Interviewer: The site on this Clostridium SH3b domain-containing protein mixes aromatic and aliphatic side chains with exposed backbone and charges of both signs. How does an antibody Fv cover the greasy parts while satisfying the polar ones?

The target sequence is: MPNNGNWYSLDGKLGIVTAKDGLNVREDKSTSSKILGVLSHGEKVRLYRKEEDWIHIYYGAHGGYVYADYIEVL

The starting Fv is: VH: QVHLVQSGAEVKEPGSSVTVSCKASGGSFNNYAYSWVRQAPGQGLEWMGGIVISFGRTTSAQRFQGRVTFTADESTTTVYMDLSSLRSDDTAVYYCARDYDSDSSSTSYKYQGYLGSWGQGTLVTVSS VL: EIVMTQSPATLSLSSGERATLSCRASRSVDDFLAWYQQKPGQAPRLLIYDASNLATGFSARFAGSGSGTEFTLTISSLQSEDSAIYYCQQSFEFLLLTFGQGTKVEIK

In silico complex, binder last:
């Protein structure tokens, strides 16, 4: 990982969605990338890795990305 | 509904290795975590570790680190456990299990660590 | 690792009685707690997930409750087919699952 300053493992940790209207799960680290699904406010999700402003999460067949500001790590 | 069918019973010498296979049929294969759990005669359940196929992520309980390996073959929808340096106290029934997939619409439920489907078990006997 | 402790070791009751099984975690597992039923010669079956959700194929006579470190499995009217060993299991640590040692439920 070339930019280790903002990347770190969250592997196996739980996160809670704080976004009131739900949180898009994206195919890539971009708000223009395909939406794979939506997590509800208060939903718990298994985390894999913080990648700058995004969190890679255990989701679907290949994982997904959520904007990190809307996840409370437990 | 997934069905997990395991390979047959084995009798092994101390110091040897064993491979137990677990073929999954019904539903998708690579969207789940798979665990291995063993049970010595008259004893409780012991989680050994597992694999999250889509991430290529394997993990094992500390007591098995260095002698257990978990792999998967997508073309045959089969997961494997290899246990080396066998000793008599490795005599047990070995189960594979897949994460529960409730009727919930949330796909995050597939990674909650609840073992929803189980293979029939494989008895591995290590001679003393 | 999170240690799961079950009590009692054996619970002997008559048909129709209410069975209460306990599970304690060495530290909080929130509601990430499962119960399994295992009959002789069979693989375990997932009975309860998320502490209180009944898995498919089980009677509503089974109910799970609790959160944090203390959990209970209740069988409201014990039937002969409920004779089994019941295990609790935490999944709070997704990459390091642990089971309790089991509670054997038997009919007098």
């Amino acid at each position: 990982m070339p930019n280790n300053g903002n990347w770190y493992s969250l592997d196996g940790k739980l996160g809670i969605v704080t976004a009131k209207d739900g949180l898009n799960v994206r195919e890539d680290k971009s708000t223009s990338s395909k939406i794979l699904g939506v997590l509800s406010h208060g939903e718990k999700v298994r985390l894999y890795r913080k990648e700058e402003d995004w969190i890679h999460i255990y989701y679907g067949a290949h994982g997904g990305y959520v904007y990190a500001d809307y996840i409370e790590v437990l | 509904q997934v069905h997990l069918v395991q390979s047959g019973a084995e009798v092994k010498e101390p110091g040897s290795s064993v491979t137990v296979s677990c073929k999954a049929s019904g539903g998708s294969f690579n969207n789940y975590a798979y665990s291995w759990v063993r049970q010595a005669p008259g004893q409780g359940l012991e989680w050994m570790g597992g694999i999250v196929i889509s991430f290529g992520r394997t993990t094992s309980a500390q007591r098995f680190q260095g002698r257990v390996t978990f792999t998967a073959d997508e073309s045959t929808t089969t997961v494997y456990m290899d246990l080396s340096s066998l000793r008599s106290d490795d005599t047990a029934v070995y189960y594979c299990a897949r994460d529960y997939d409730s009727d919930s619409s949330s796909t995050s439920y597939k990674y909650q660590g609840y073992l929803g489907s189980w293979g029939q078990g494989t008895l591995v006997t290590v001679s003393s | 690792e999170i240690v799961m402790t079950q009590s009692p070791a054996t619970l002997s009751l008559s048909s129709g009685e209410r069975a209460t099984l306990s599970c304690r975690a060495s530290r909080s597992v929130d509601d990430f707690l499962a119960w399994y039923q295992q009959k002789p010669g069979q693989a375990p079956r997932l009975l309860i997930y998320d502490a209180s959700n009944l898995a498919t194929g089980f009677s509503a006579r089974f109910a799970g409750s609790g959160s944090g470190t203390e959990f209970t499995l209740t069988i409201s009217s014990l039937q002969s087919e409920d004779s089994a060993i019941y295990y609790c299991q935490q999944s709070f640590e997704f990459l390091l699952l642990t089971f309790g040692q089991g509670t054997k439920v038997e009919i007098k």

Designer: All structures and outcomes here are model predictions, not experimental results. Numbering runs sequentially along each chain, with no antibody scheme. Initially, VH lies against the target's Tyr48 and its stretch from His56 to Gly63, while VL covers the target's Leu14, Lys44 and Arg46. Each mutant is compared with the reference, the best design so far.

Interviewer: What happens to binding if we go with VH Tyr114Phe and VL Phe92Tyr?

Designer: It is predicted to improve, so this mutant becomes the reference. VH 114, in CDR-H3, makes no steady target contact either way. VL 92, in CDR-L3, still rests against the target's Leu14 and hydrogen-bonds through its backbone to Arg46. These unchanged contacts don't explain the gain.

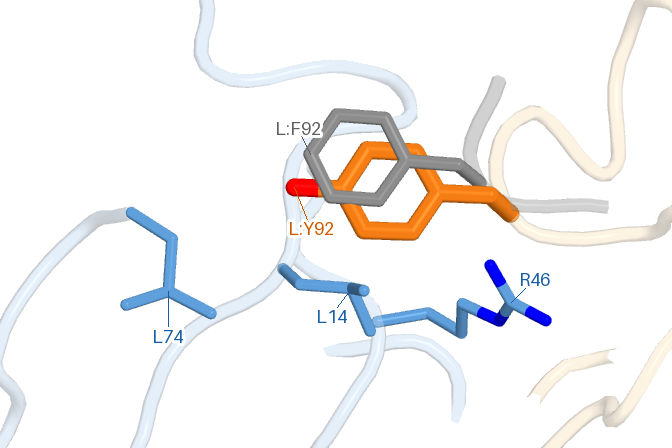
VL Phe92Tyr near the target's Leu14, Arg46 and Leu74, with the old side chain gray, the new one orange and target residues blue. The close-ups each come from a single predicted structure, whose polar contacts are dashed; the text follows the consensus of the predictions, so the two can differ.

Interviewer: Would ordering VL Ser91Gln give me a better binder?

Designer: No, a worse one is predicted. Glutamine keeps the backbone hydrogen bond to the target's Arg46 and adds another, but VH Tyr111, VH Gln112 and VL Phe32 all lose contact with that arginine. The longer side chain may disturb its neighbours.

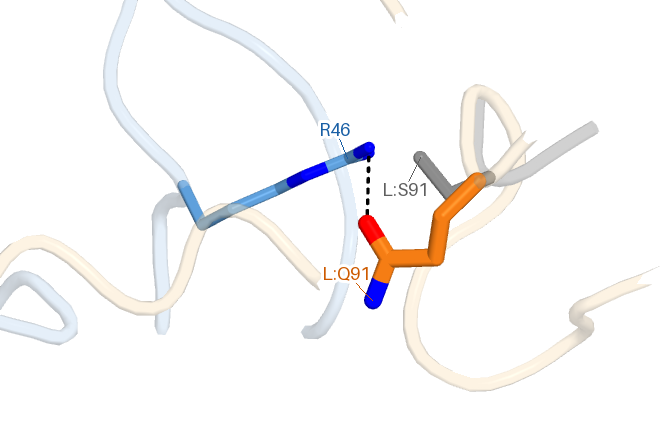
VL Ser91Gln beside the target's Arg46.

Interviewer: How does VH Asn31Asp change binding?

Designer: It erodes predicted binding. In CDR-H1, asparagine touches the target's Ala61; aspartate also reaches Gly60 and hydrogen-bonds to the Ala61 backbone. The extra contacts don't explain the loss, though partly burying a charge may be costly.

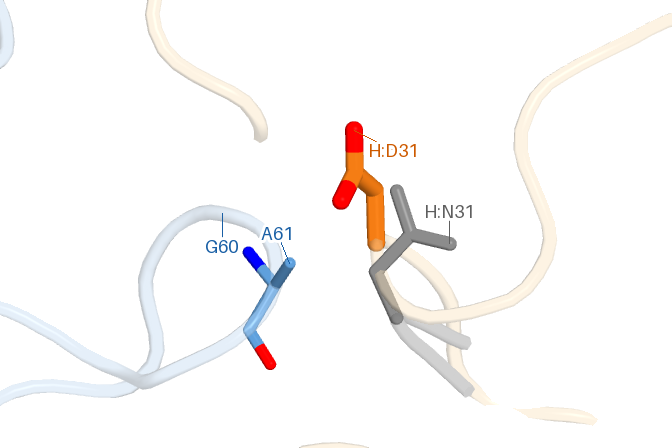
VH Asn31Asp beside the target's Gly60 and Ala61.

Interviewer: What happens to affinity when VH Gln112Arg is introduced?

Designer: Predicted affinity rises, and the reference takes on the arginine. This CDR-H3 position keeps its backbone hydrogen bond to the target's Arg46. Elsewhere, VH Ser54 and Ser106 gain hydrogen bonds to the target's Ala61 backbone, VH Phe55 trades the target's His56 for His62, and VL Leu95 leaves the target's Asp11. The benefit may therefore be indirect.

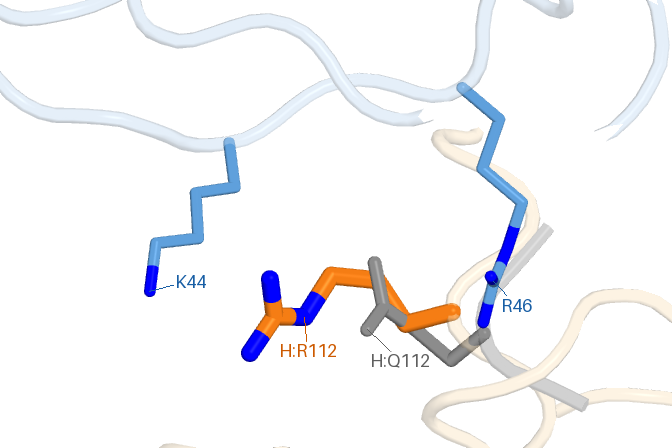
VH Gln112Arg near the target's Lys44 and Arg46.

Interviewer: Does VH Phe55Ile favour binding or disfavour it?

Designer: It strongly disfavours it in the prediction. This CDR-H2 ring lies against the target's Tyr48, Tyr58, His62 and Gly63, whereas isoleucine reaches only the tyrosines. The recently gained bonds to the target's Ala61 vanish too. A branched side chain apparently cannot replace the broad, flat ring.

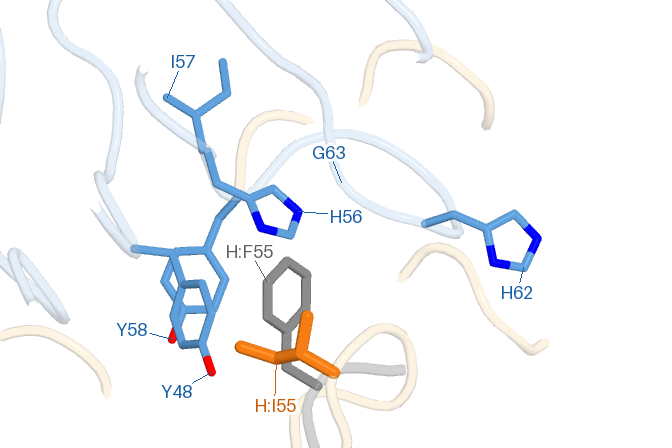
VH Phe55Ile among the target's Tyr48, Tyr58, His62 and Gly63.

Interviewer: Is the mutant with VH Arg57Ser, Tyr109Arg and Arg112Gln worth synthesizing for tighter binding?

Designer: No, it is expected to bind worse. VH 57, in CDR-H2, exchanges a salt bridge with the target's Asp11 for a hydrogen bond to Tyr58. VH 109, in CDR-H3, still touches the target's Gly60 but loses their backbone hydrogen bond. VH 112 keeps its bond to the target's Arg46, though undoing a helpful substitution may contribute to the loss.

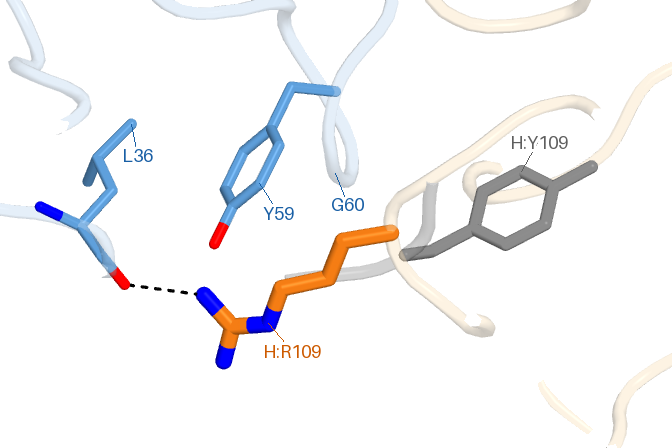
VH Tyr109Arg near the target's Leu36, Tyr59 and Gly60.

Interviewer: What happens if we go with VH Arg57Tyr?

Designer: Predicted binding gets much weaker. The salt bridge with the target's Asp11 disappears, and tyrosine only grazes Asp11 and Tyr58. The rigid ring seems to offer nothing in return.

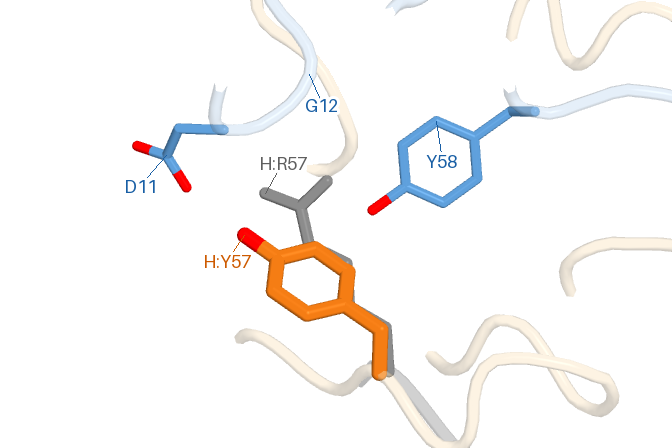
VH Arg57Tyr near the target's Asp11 and Tyr58.

Interviewer: Would VH Thr107Gly and Ser108Arg with VL Ser91Ala give me a better binder?

Designer: No, the prediction is a worse binder. Both CDR-H3 positions go from glancing contacts to definite ones: VH Gly107 bonds to the target's Gly60 backbone, and VH Arg108 meets the target's Val38 backbone, Glu43 and Tyr59, forming a salt bridge with the glutamate. VL Ala91 keeps its bond to the target's Arg46. However, VH Ser106 and Tyr109 lose backbone bonds to the target's Ala61 and Gly60, which may outweigh the gains.

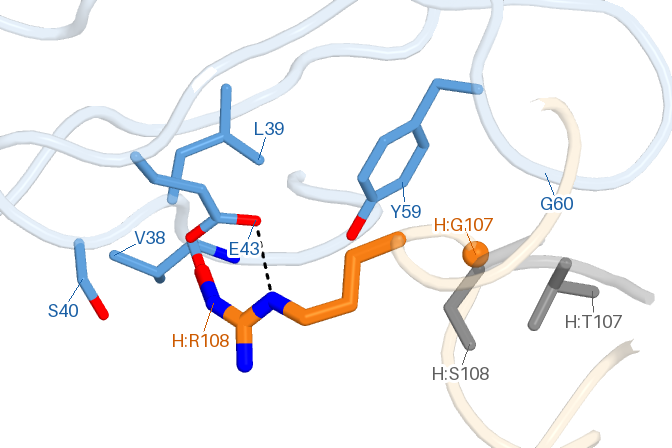
VH Ser108Arg and Thr107Gly near the target's Val38, Glu43, Tyr59 and Gly60, with the old binder laid onto the new pose.

Interviewer: How do VH Asn31Gly, Arg57Ser and Tyr109Arg change binding?

Designer: They boost predicted binding, and all three enter the reference. VH Gly31 now only brushes the target's Gly60 and Ala61, and VH Ser57 replaces the bridge to the target's Asp11 with a hydrogen bond to Tyr58. VH Arg109 has no steady contact, but VH Thr107 takes over the backbone bond to the target's Gly60 and settles against Tyr59. The serine and arginine also appeared in a weaker mutant, with different residues at VH 31 and 112, so context seems to matter and none earns sole credit.

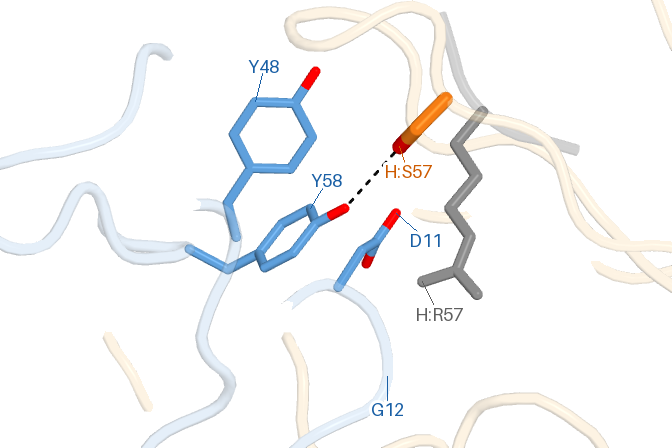
VH Arg57Ser near the target's Asp11, Tyr48 and Tyr58.

Interviewer: What happens to affinity with VH Phe55His, Ser57Gly and Tyr111Leu?

Designer: Predicted affinity falls sharply, and the pose shifts. VH His55 hydrogen-bonds to the target's His56 but loses Gly63, and VH Gly57 cannot make serine's bond to the target's Tyr58. In CDR-H3, Leu111 keeps the target's Tyr58 and gains a backbone bond to Arg46, but gives up Tyr59 and the bond to Gly60. Any of these could be responsible.

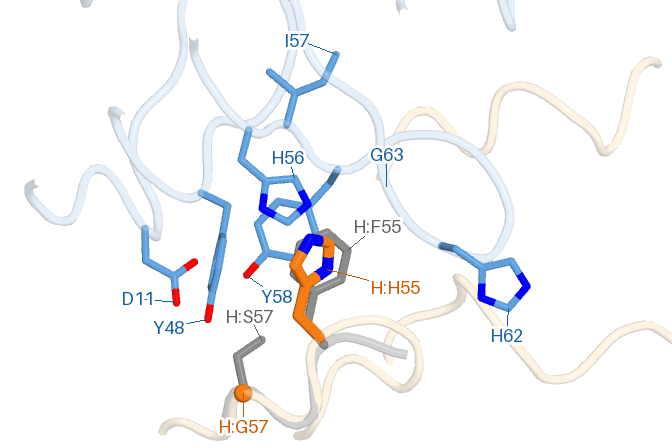
VH Phe55His and Ser57Gly near the target's Tyr48, His56, Tyr58 and Gly63.

Interviewer: Do VH Phe55Leu and Ser57Arg favour binding?

Designer: They are predicted to disfavour it heavily. VH Arg57 bridges to the target's Asp11 again instead of bonding to Tyr58. VH Leu55 holds the target's Tyr48 and Tyr58 but loses His56 and Gly63. Its resemblance to isoleucine makes the missing ring the likelier cause, though this pair cannot establish that.

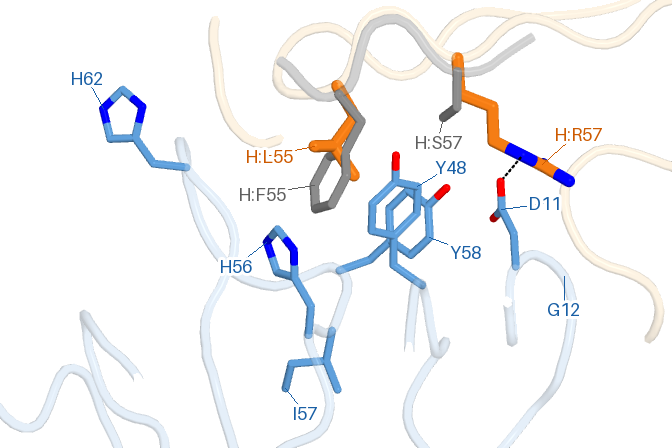
VH Phe55Leu and Ser57Arg near the target's Asp11, Tyr48, His56 and Tyr58.

Interviewer: Is VH Ser57Tyr worth synthesizing?

Designer: No, it is expected to bind far worse. The hydrogen bond to the target's Tyr58 goes, and the ring again only skims Asp11 and Tyr58. The pose shifts, and VH Thr107 loses the target's Tyr59 and Gly60. Tyrosine seems a poor fit whether it replaces serine or arginine.

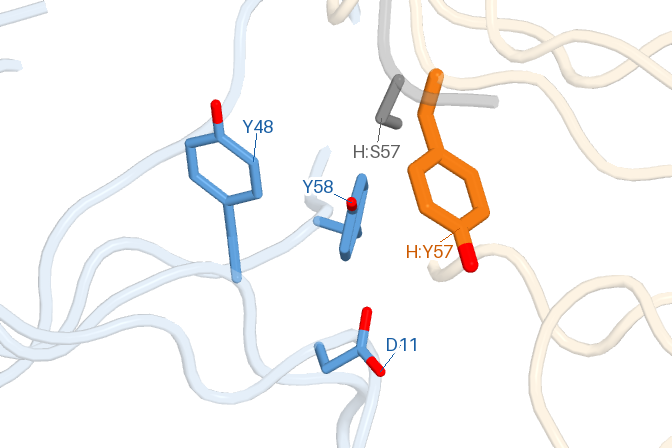
VH Ser57Tyr near the target's Asp11, Tyr48 and Tyr58.

Interviewer: What if we go with VH Gly31Ser and Tyr32Phe plus VL Tyr92Leu?

Designer: Predicted binding gets far weaker. VH Ser31 sits more closely against the target's Ala61, and VH 32, also in CDR-H1, has no steady contact before or after. VL Leu92 keeps the target's Leu14 and adds a backbone bond to Arg46. These contacts leave the drop unexplained.

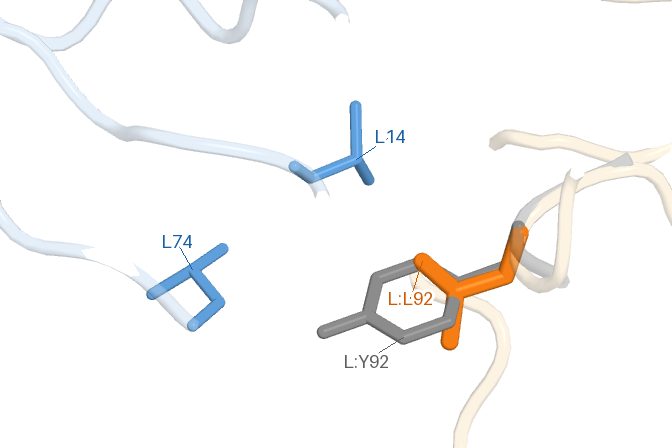
VL Tyr92Leu beside the target's Leu14 and Leu74.

Interviewer: Would VH Phe55Tyr and Thr107His give me a better binder?

Designer: No, a far worse one is predicted, and its placement is too uncertain to read contacts from. In the reference, VH Phe55 sits among the target's aromatics, and VH Thr107 hydrogen-bonds to the target's Tyr59 and Gly60. An added hydroxyl or a bulky imidazole might crowd either spot.

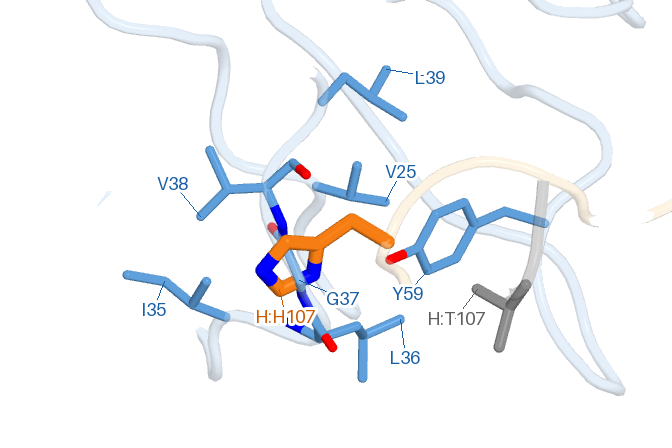
VH Thr107His near the target's Leu36, Val38 and Tyr59, with the mutant laid onto the reference's pose.

Interviewer: How do VL Tyr92Val and Phe94Tyr change binding?

Designer: They erode predicted binding. VL Val92 gains a backbone bond to the target's Arg46 but loses Leu14. VL Tyr94, also in CDR-L3, keeps the target's Arg46 and picks up Tyr58, but leaves Gly12 and Leu14. Uncovering that hydrophobic leucine may be the cost. Several other contacts with the target's Arg46 return without rescuing the mutant.

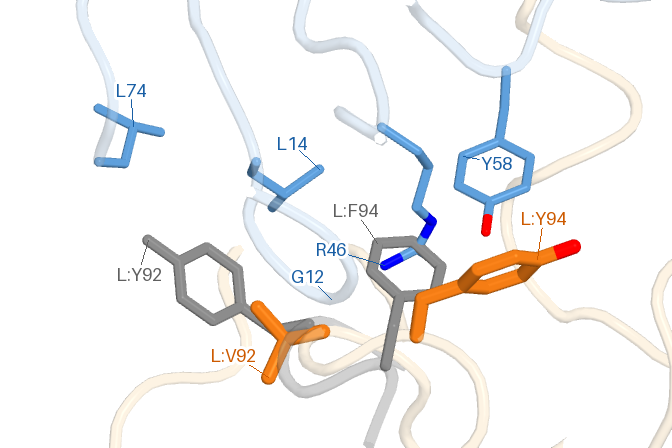
VL Phe94Tyr and Tyr92Val near the target's Gly12, Leu14, Arg46 and Tyr58.

Interviewer: Which design comes out best overall?

Designer: The one carrying VH Asn31Gly, Arg57Ser, Tyr109Arg, Gln112Arg and Tyr114Phe with VL Phe92Tyr. It is predicted to bind far better than the start, with a confidently modelled interface.

Its sequence is: VH: QVHLVQSGAEVKEPGSSVTVSCKASGGSFNGYAYSWVRQAPGQGLEWMGGIVISFGSTTSAQRFQGRVTFTADESTTTVYMDLSSLRSDDTAVYYCARDYDSDSSSTSRKYRGFLGSWGQGTLVTVSS VL: EIVMTQSPATLSLSSGERATLSCRASRSVDDFLAWYQQKPGQAPRLLIYDASNLATGFSARFAGSGSGTEFTLTISSLQSEDSAIYYCQQSYEFLLLTFGQGTKVEIK

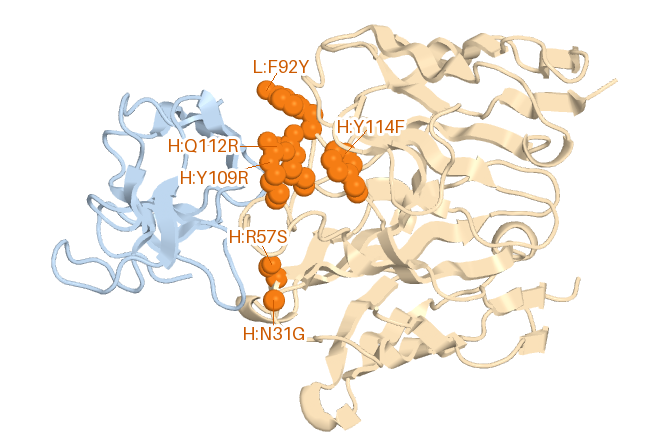
The final complex, with the target pale blue, the binder pale orange and side chains that differ from the start as orange spheres.

Interviewer: So what does this target want from a binder?

Designer: The predictions favour phenylalanine at VH 55, against the target's Tyr48, His56, Tyr58 and Gly63; every mutant replacing it fares far worse. Nearby, they favour small polar residues, with VH Ser54 bonding to the target's Ala61 backbone and VH Ser57 to its Tyr58. In CDR-H3, VH Thr107 and Tyr111 hold the target's Tyr59 and Gly60, and VH Ser108 bonds to its Glu43. Arginine is preferred to glutamine at VH 112, perhaps indirectly.

On VL, the favoured arrangement has aromatic Phe32, Tyr92 and Phe94 covering the target's Leu14, with VL Asp30 pairing with the target's Lys44.

The predictions argue against tyrosine at VH 57, aspartate at VH 31 and glutamine at VL 91. They also warn against chasing an extra hydrogen bond or salt bridge at the expense of the surrounding fit.